Designing a Nanobody Against Holo-ACP Synthase

The target is holo-ACP synthase from Caldalkalibacillus, possibly one domain of it: MIIGTGIDMIEINRIEYAVLNNKRFIERVLTSSEQEVYKQYPSSKRQVEFLAGRFAAKEACAKAFGTGIGKRMGFQDISVLADRNGKPQLTVSAHILRSLNVEDGDSVRCHVSISHSKELAIAQVIIEG

The starting binder is a 125-residue nanobody: EVQLVESGGGLVEAGGSLRLSCVASGLTDSIFEMAWFRQVPGQEREFVSHIDFIRDSTYYADSVKGRFTISRDNAKNAMYLQMNELKPDDTAVYYCAASVEYYSEATEPDDFDFWGQGTQVTVSS

Modelled complex:
Amino acid sequence: MIIGTGIDMIEINRIEYAVLNNKRFIERVLTSSEQEVYKQYPSSKRQVEFLAGRFAAKEACAKAFGTGIGKRMGFQDISVLADRNGKPQLTVSAHILRSLNVEDGDSVRCHVSISHSKELAIAQVIIEG
Amino acid sequence: EVQLVESGGGLVEAGGSLRLSCVASGLTDSIFEMAWFRQVPGQEREFVSHIDFIRDSTYYADSVKGRFTISRDNAKNAMYLQMNELKPDDTAVYYCAASVEYYSEATEPDDFDFWGQGTQVTVSS
Repeated sequence: MIIGTGIDMIEINRIEYAVLNNKRFIERVLTSSEQEVYKQYPSSKRQVEFLAGRFAAKEACAKAFGTGIGKRMGFQDISVLADRNGKPQLTVSAHILRSLNVEDGDSVRCHVSISHSKELAIAQVIIEG
Repeated sequence: EVQLVESGGGLVEAGGSLRLSCVASGLTDSIFEMAWFRQVPGQEREFVSHIDFIRDSTYYADSVKGRFTISRDNAKNAMYLQMNELKPDDTAVYYCAASVEYYSEATEPDDFDFWGQGTQVTVSS
């Protein structure tokens, strides 16, 4: 059963501006594992595209749960890492799912899709219970 | 640490205008969002307007939409609230608030880490 959906879109230039103007932006948005992936990209353009996609995905996730990014669910509570096939996999910390009274949080499945153009990143999240 | 200082409050007749300013100092390159709240004695702080530094977008409470405009000047580390068509119901202490955490649609006082001391706006009939 689908229990939530969320979508988010962000201009890649806004993410680039944030990186330049807030020194802690990357570490606040990305988990430590995601930061390791970020560092492996060969150019700042690719790094910004990756970051924009993860920002949009985490925003979309929080929208799907009905919280938005905030004290109830923050960027560090959401992880989006590629599997062996390169497909992004989104997970939410178990303690966050319990705090939101998500019935049977162990069986919650999160699906994410991320796309971008030259100017925009977009992500959609579907929560299945 | 971030410090916020409001100015621009005062007494104005109904239908008039005021422009509030909030100047930020300290670690201002860590701010993601700023907002205006207002408070009437004996009541909780009420959300007025919000500006998101990541999306460069603004948001307004329904009671002020169309009359108030929030803006910022990065070079001066300042945020402004242009208040037009003022009504006696706009009488309150206005507070500037800032967050060093990014929160989607931050409209609650608990979403903000730093606050100014407030500036009084009084609208007479």

Residues are numbered sequentially along each chain, not by an antibody scheme. The structures and binding changes described here are computed predictions, not experimental observations.

The site combines an acidic pair on the target, Asp8 and Glu59, with the aromatic residues Phe25, Phe55 and Phe75, a loop running from Gly68 to Lys71, and a largely polar edge around Asn22. The binder brings Phe32 from CDR1, Ile54 to Asp56 from CDR2, and Tyr102 to Ser104 from CDR3. Each mutant is compared with the parent sequence, meaning the best design so far, and every change is made in the binder.

The first mutant changes Asp110 to Gln and Phe112 to Tyr in CDR3, and is likely a better binder than the parent sequence. The backbone hydrogen bond from position 110 to target Lys71 fades to a glancing contact, and binder Asp29 loses its backbone bond to target Asn22. Position 112 makes no lasting contact with either side chain. The contacts do not explain the gain, but both changes are carried forward.

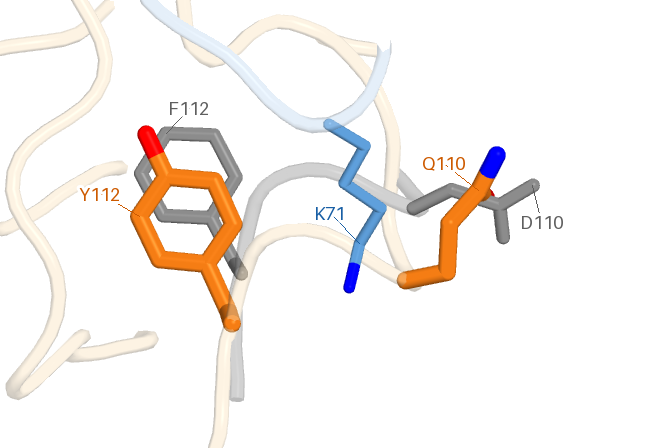
Asp110 to Gln and Phe112 to Tyr near target Lys71, with old side chains in gray, new ones in orange and the target in blue. The close-ups each come from a single predicted structure, whose polar contacts are dashed; the text counts only contacts that most of the models share.

Changing Arg55 to Ile together with Tyr102 to Arg is predicted to be highly detrimental to binding. In the parent sequence, Arg55 forms salt bridges with target Asp8 and Glu59, hydrogen-bonds to the Met9 backbone and lies against Ile10. Tyr102 rests on target Phe55 and Phe75 and hydrogen-bonds to Glu59. The mutant cannot be placed reliably on the target, perhaps because it gives up both a complementary charge and an aromatic ring.

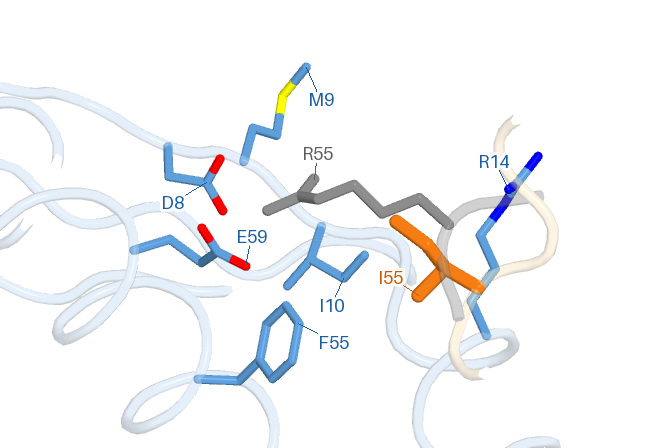
Arg55 to Ile, with target Asp8, Met9, Ile10 and Glu59.

With Arg55 to Lys and Glu101 to Asp, predicted binding moves downward. Both charges are conserved, and their salt bridges survive, including that from position 101 to target Arg28. Despite some new contacts, Lys55 loses the bond to the target's Met9 backbone and sits near the like charge of target Lys63. Arginine's broad guanidinium group may fit better, although the shorter Asp101 could share the blame.

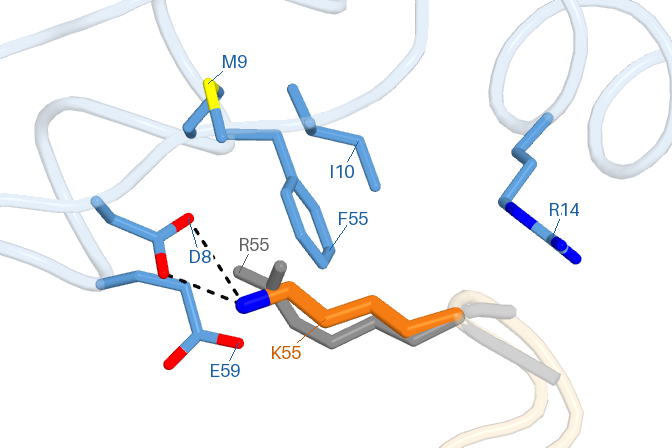
Arg55 to Lys, with target Asp8, Met9 and Glu59.

In a word, the prediction for Ser30 to Thr is worse. This CDR1 serine only brushes target Asn22, Lys23 and Arg24, and threonine brushes Asn22 alone. Such faint contacts offer little explanation.

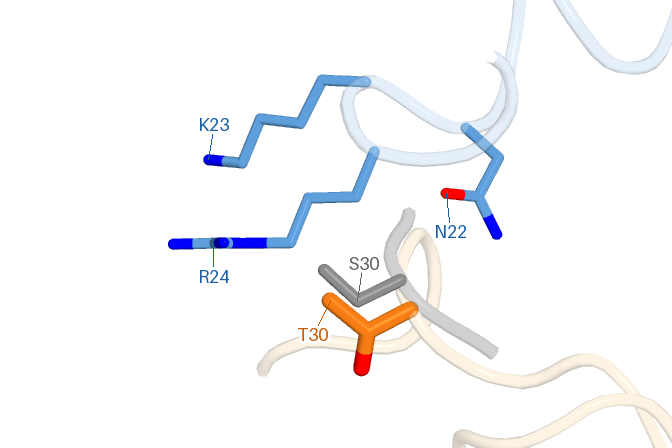
Ser30 to Thr, with target Asn22, Lys23 and Arg24.

Ile54 to Val likely gives a better binder. Valine keeps the hydrophobic contact with target Phe25 and Phe55, though a backbone hydrogen bond to target Arg14 disappears. The smaller side chain may sit more comfortably against the two rings, but no new contact accounts for the gain. Val54 joins the parent sequence.

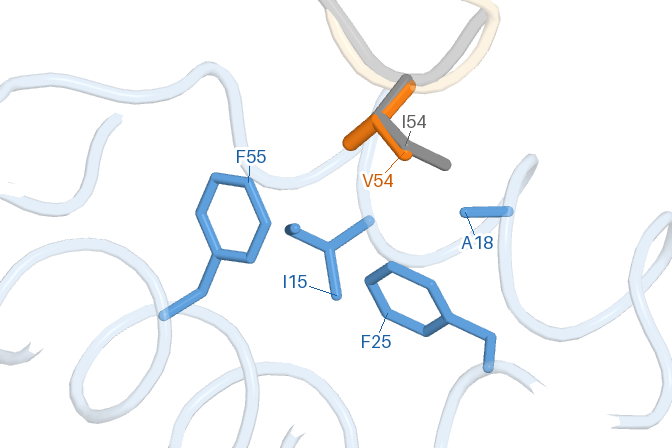
Ile54 to Val, with target Ile15, Ala18, Phe25 and Phe55.

Ser30 to Thr, now made alongside Val54, is predicted to be neutral for binding. Here serine already lies against target Arg24, and threonine extends the contact to Lys23 without evident benefit. The same change can evidently fare differently in different backgrounds. The parent sequence keeps serine.

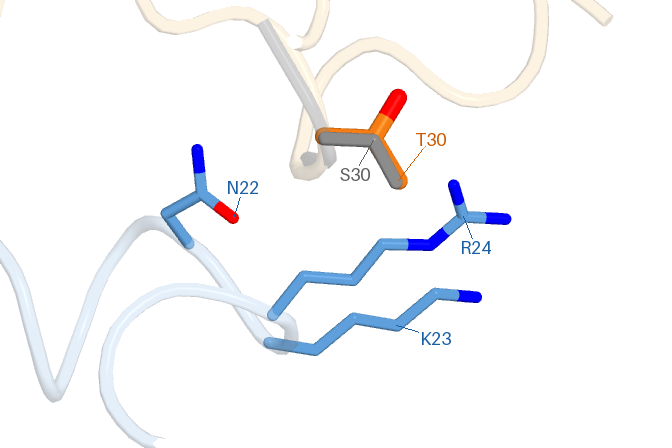
Ser30 to Thr, with target Asn22, Lys23 and Arg24.

Combining Leu27 to Met, Val54 to Ile and Tyr103 to Pro sends predicted binding sharply downward. No dependable model of the complex results. Leu27 only grazes target Lys23, and earlier designs accommodate Ile54, so suspicion falls on Pro103. It removes a ring that lies along target Gly70 and Lys71 and constrains the CDR3 backbone, but its effect is not isolated.

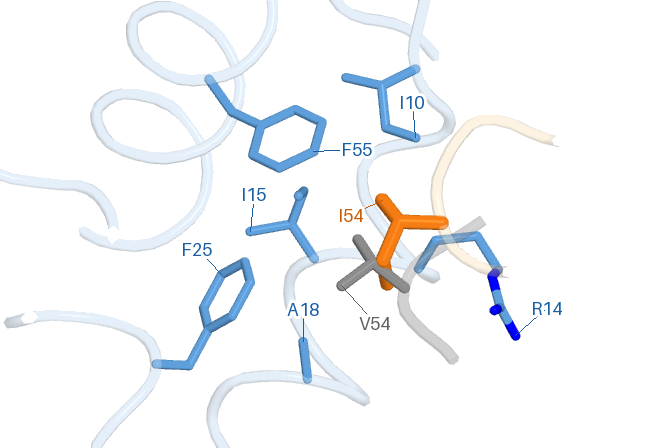
Val54 to Ile, with target Ala18, Phe25 and Phe55.

The computed verdict on Phe32 to Leu, Arg55 to Lys and Tyr103 to Asp is much worse. Phe32 spans target Asn22, Phe25 and Arg28, whereas leucine reaches only Phe25. Lys55 pairs with target Asp8 but not Glu59, and again approaches Lys63. Asp103 keeps target Gly70 but loses Lys71, and binder Ser104 loses its bond to Glu59. Contacts gained elsewhere apparently cannot offset these losses.

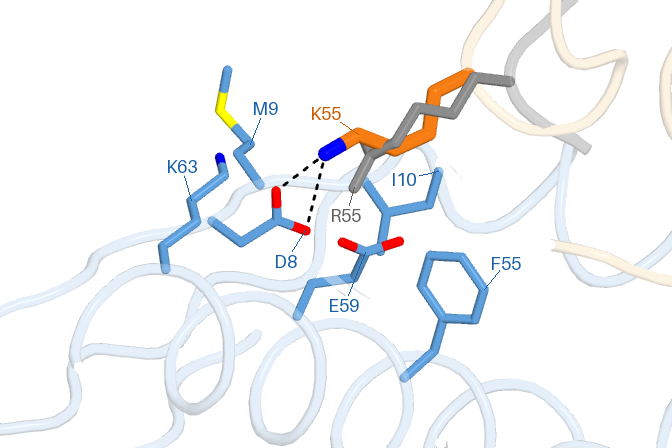
Arg55 to Lys, with target Asp8, Glu59 and Lys63.

Asp52 to Asn in CDR2 is likely a better binder than the parent sequence. Neither side chain holds a contact with the target, yet Val54 now reaches target Ala18, and Tyr102 settles against target Glu59 and Ile69. Removing the charge may help indirectly, by adjusting how the loops sit. Asn52 is carried forward.

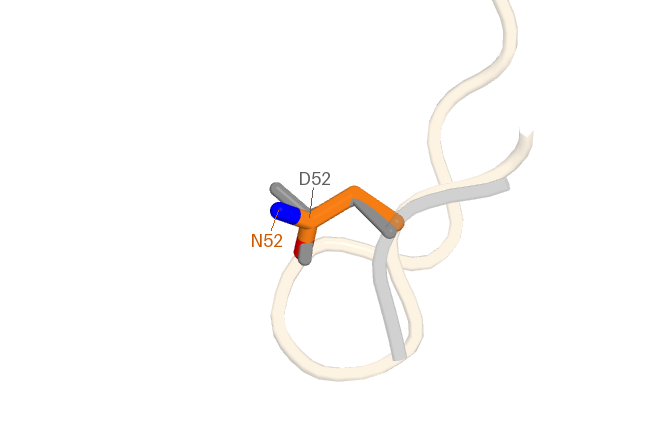
Asp52 to Asn, with no target residue near enough to be drawn.

Asp29 to Gln, Arg55 to Phe and Asp56 to Gln are together expected to be highly detrimental. The binder's position on the target becomes uncertain. Asp29 has only marginal contacts in the parent sequence, but Asp56 forms a salt bridge with target Arg14, and Arg55 engages the acidic pair. Neutral replacements can make none of these ionic links, which plausibly explains the loss.

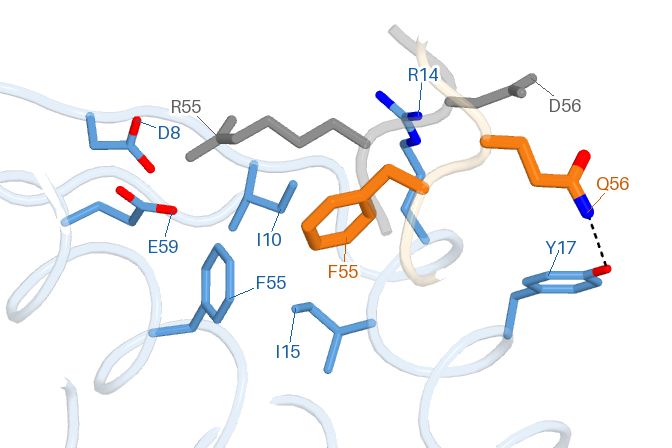
Arg55 to Phe and Asp56 to Gln, with target Asp8, Arg14 and Glu59.

For Asp56 to Tyr with Ser104 to Asn, the predicted direction is downward. Tyrosine still lies against target Arg14 but cannot form the salt bridge. Asn104 reproduces serine's hydrogen bonds to target Glu59 and the Ile69 backbone. The lost charge pair is the visible cost, despite a new one between binder Asp111 and target Lys71, though the bulkier Asn104 may also contribute.

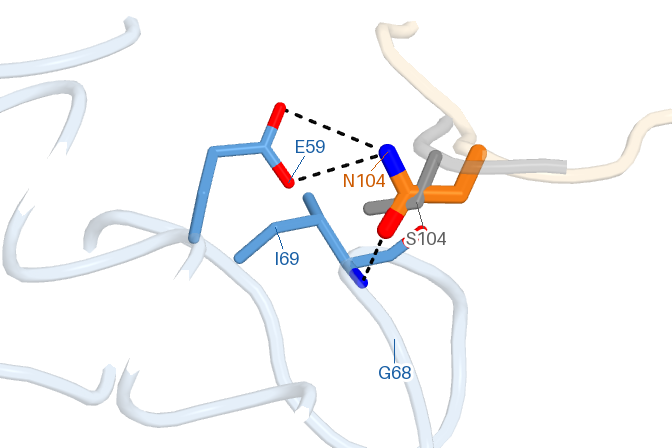
Ser104 to Asn, with target Glu59, Gly68 and Ile69.

Tyr102 to Phe is, in short, predicted to be far worse. The ring keeps its contacts with target Phe55, Glu59, Ile69 and Phe75, but without the hydroxyl it cannot hydrogen-bond to Glu59. Binder Ser104 also packs less closely with Ile69. This single change isolates the hydroxyl's value, probably because a carboxylate covered by a ring is costly when deprived of a hydrogen-bond partner.

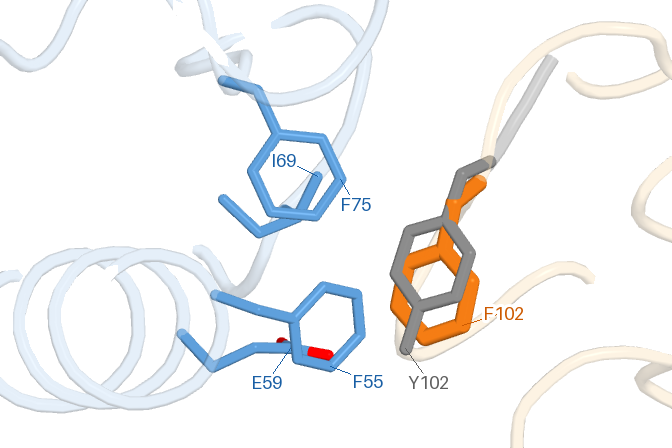
Tyr102 to Phe, with target Phe55, Glu59, Ile69 and Phe75.

The mutant with Phe32 to Ser and Ser104 to Asn is likely a much poorer binder. The small Ser32 leaves target Phe25 and scarcely reaches Asn22 and Arg28, while binder Glu101 loses its salt bridge to Arg28. Asn104 keeps its hydrogen bonds but loses contact with target Gly68. The missing ring seems the larger problem, although the two changes are not separated.

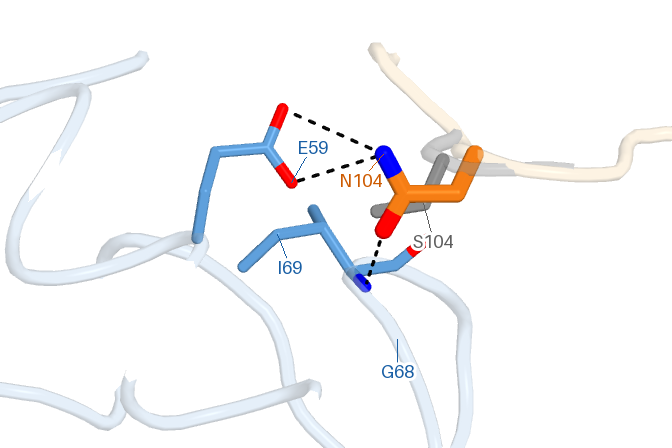
Ser104 to Asn, with target Glu59, Gly68 and Ile69.

For binding to the target, Ser30 to Phe is computed to be neutral. The ring lies against target Lys23 and Arg24, and the backbone hydrogen-bonds to Asn22, where serine makes only slight contact. Covering these flexible, charged side chains apparently earns little, and the change is not kept.

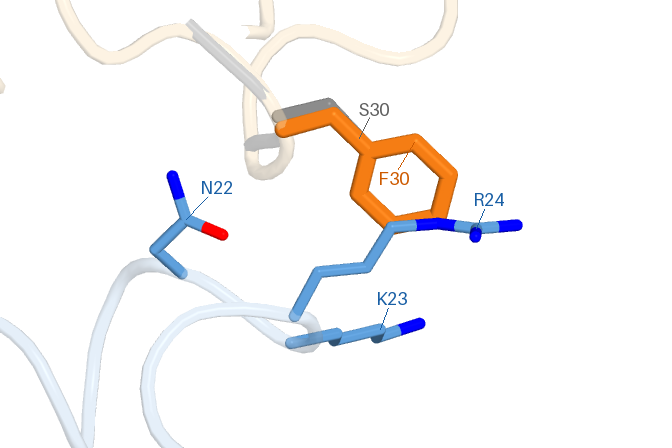
Ser30 to Phe, with target Asn22, Lys23 and Arg24.

Asp56 to Glu with Asp111 to Ala moves predicted binding in neither direction. Glutamate preserves the salt bridge to target Arg14, suggesting that charge matters more than length here. Ala111 gives up a slight contact with target Lys71, and binder Gln110 loses a backbone bond that it makes to Lys71 in the parent sequence. Neither change is retained.

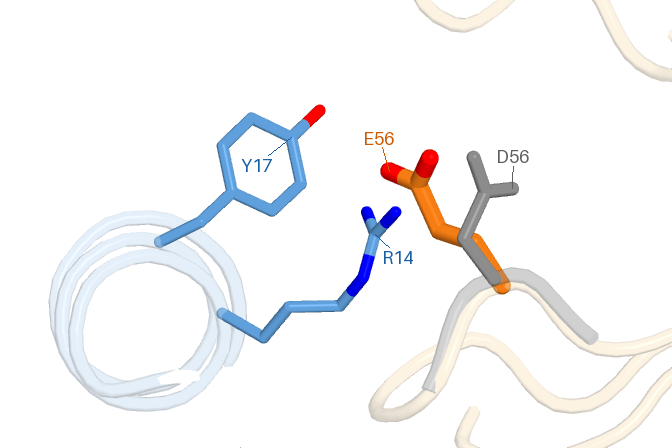
Asp56 to Glu, with target Arg14 and Tyr17.

In a word, the prediction for Ser30 to Thr, Pro109 to Val and Gln110 to Ser is better. Thr30 lies against target Lys23 and Arg24, while position 109 stays clear of the target. Ser110 keeps the backbone bond to target Lys71 and adds a side-chain hydrogen bond. That bond is a plausible contributor, since Thr30 alone has not helped, but the credit cannot be divided. All three changes are kept.

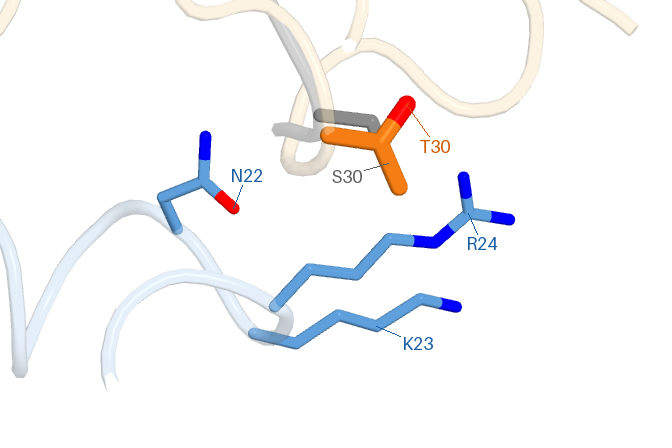
Ser30 to Thr, with target Asn22, Lys23 and Arg24.

This mutant is the best design overall and is predicted to bind far better than the start, with a confidently modelled interface. It carries Thr30, Asn52, Val54, Val109, Ser110 and Tyr112: EVQLVESGGGLVEAGGSLRLSCVASGLTDTIFEMAWFRQVPGQEREFVSHINFVRDSTYYADSVKGRFTISRDNAKNAMYLQMNELKPDDTAVYYCAASVEYYSEATEVSDYDFWGQGTQVTVSS

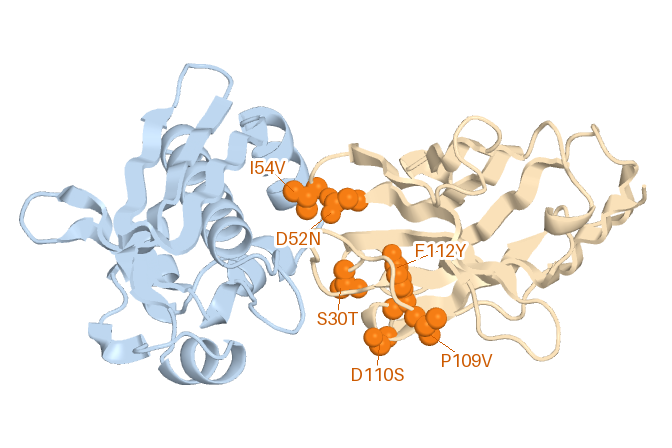
The final complex, with the target in pale blue, the binder in pale orange and side chains that differ from the start as orange spheres.

The predictions favor a binder that satisfies the target's acidic pair while covering its aromatic surface. The clearest requirement is tyrosine at binder position 102, with its ring on target Phe55 and Phe75 and its hydroxyl on Glu59. Evidence from combined changes also favors Arg55 for target Asp8 and Glu59, Phe32 for target Phe25 and Arg28, and Tyr103 and Ser104 along the target's Gly68 to Lys71 loop.

Around this core, the predictions prefer a compact valine at binder position 54, neutral asparagine at 52 and an acidic residue at 56 facing target Arg14. Serine at 110 suits target Lys71, while extra bulk at 30 brings no gain by itself. They argue against removing the Tyr102 hydroxyl, shrinking Phe32, putting proline or aspartate at 103, or replacing Arg55, even with lysine.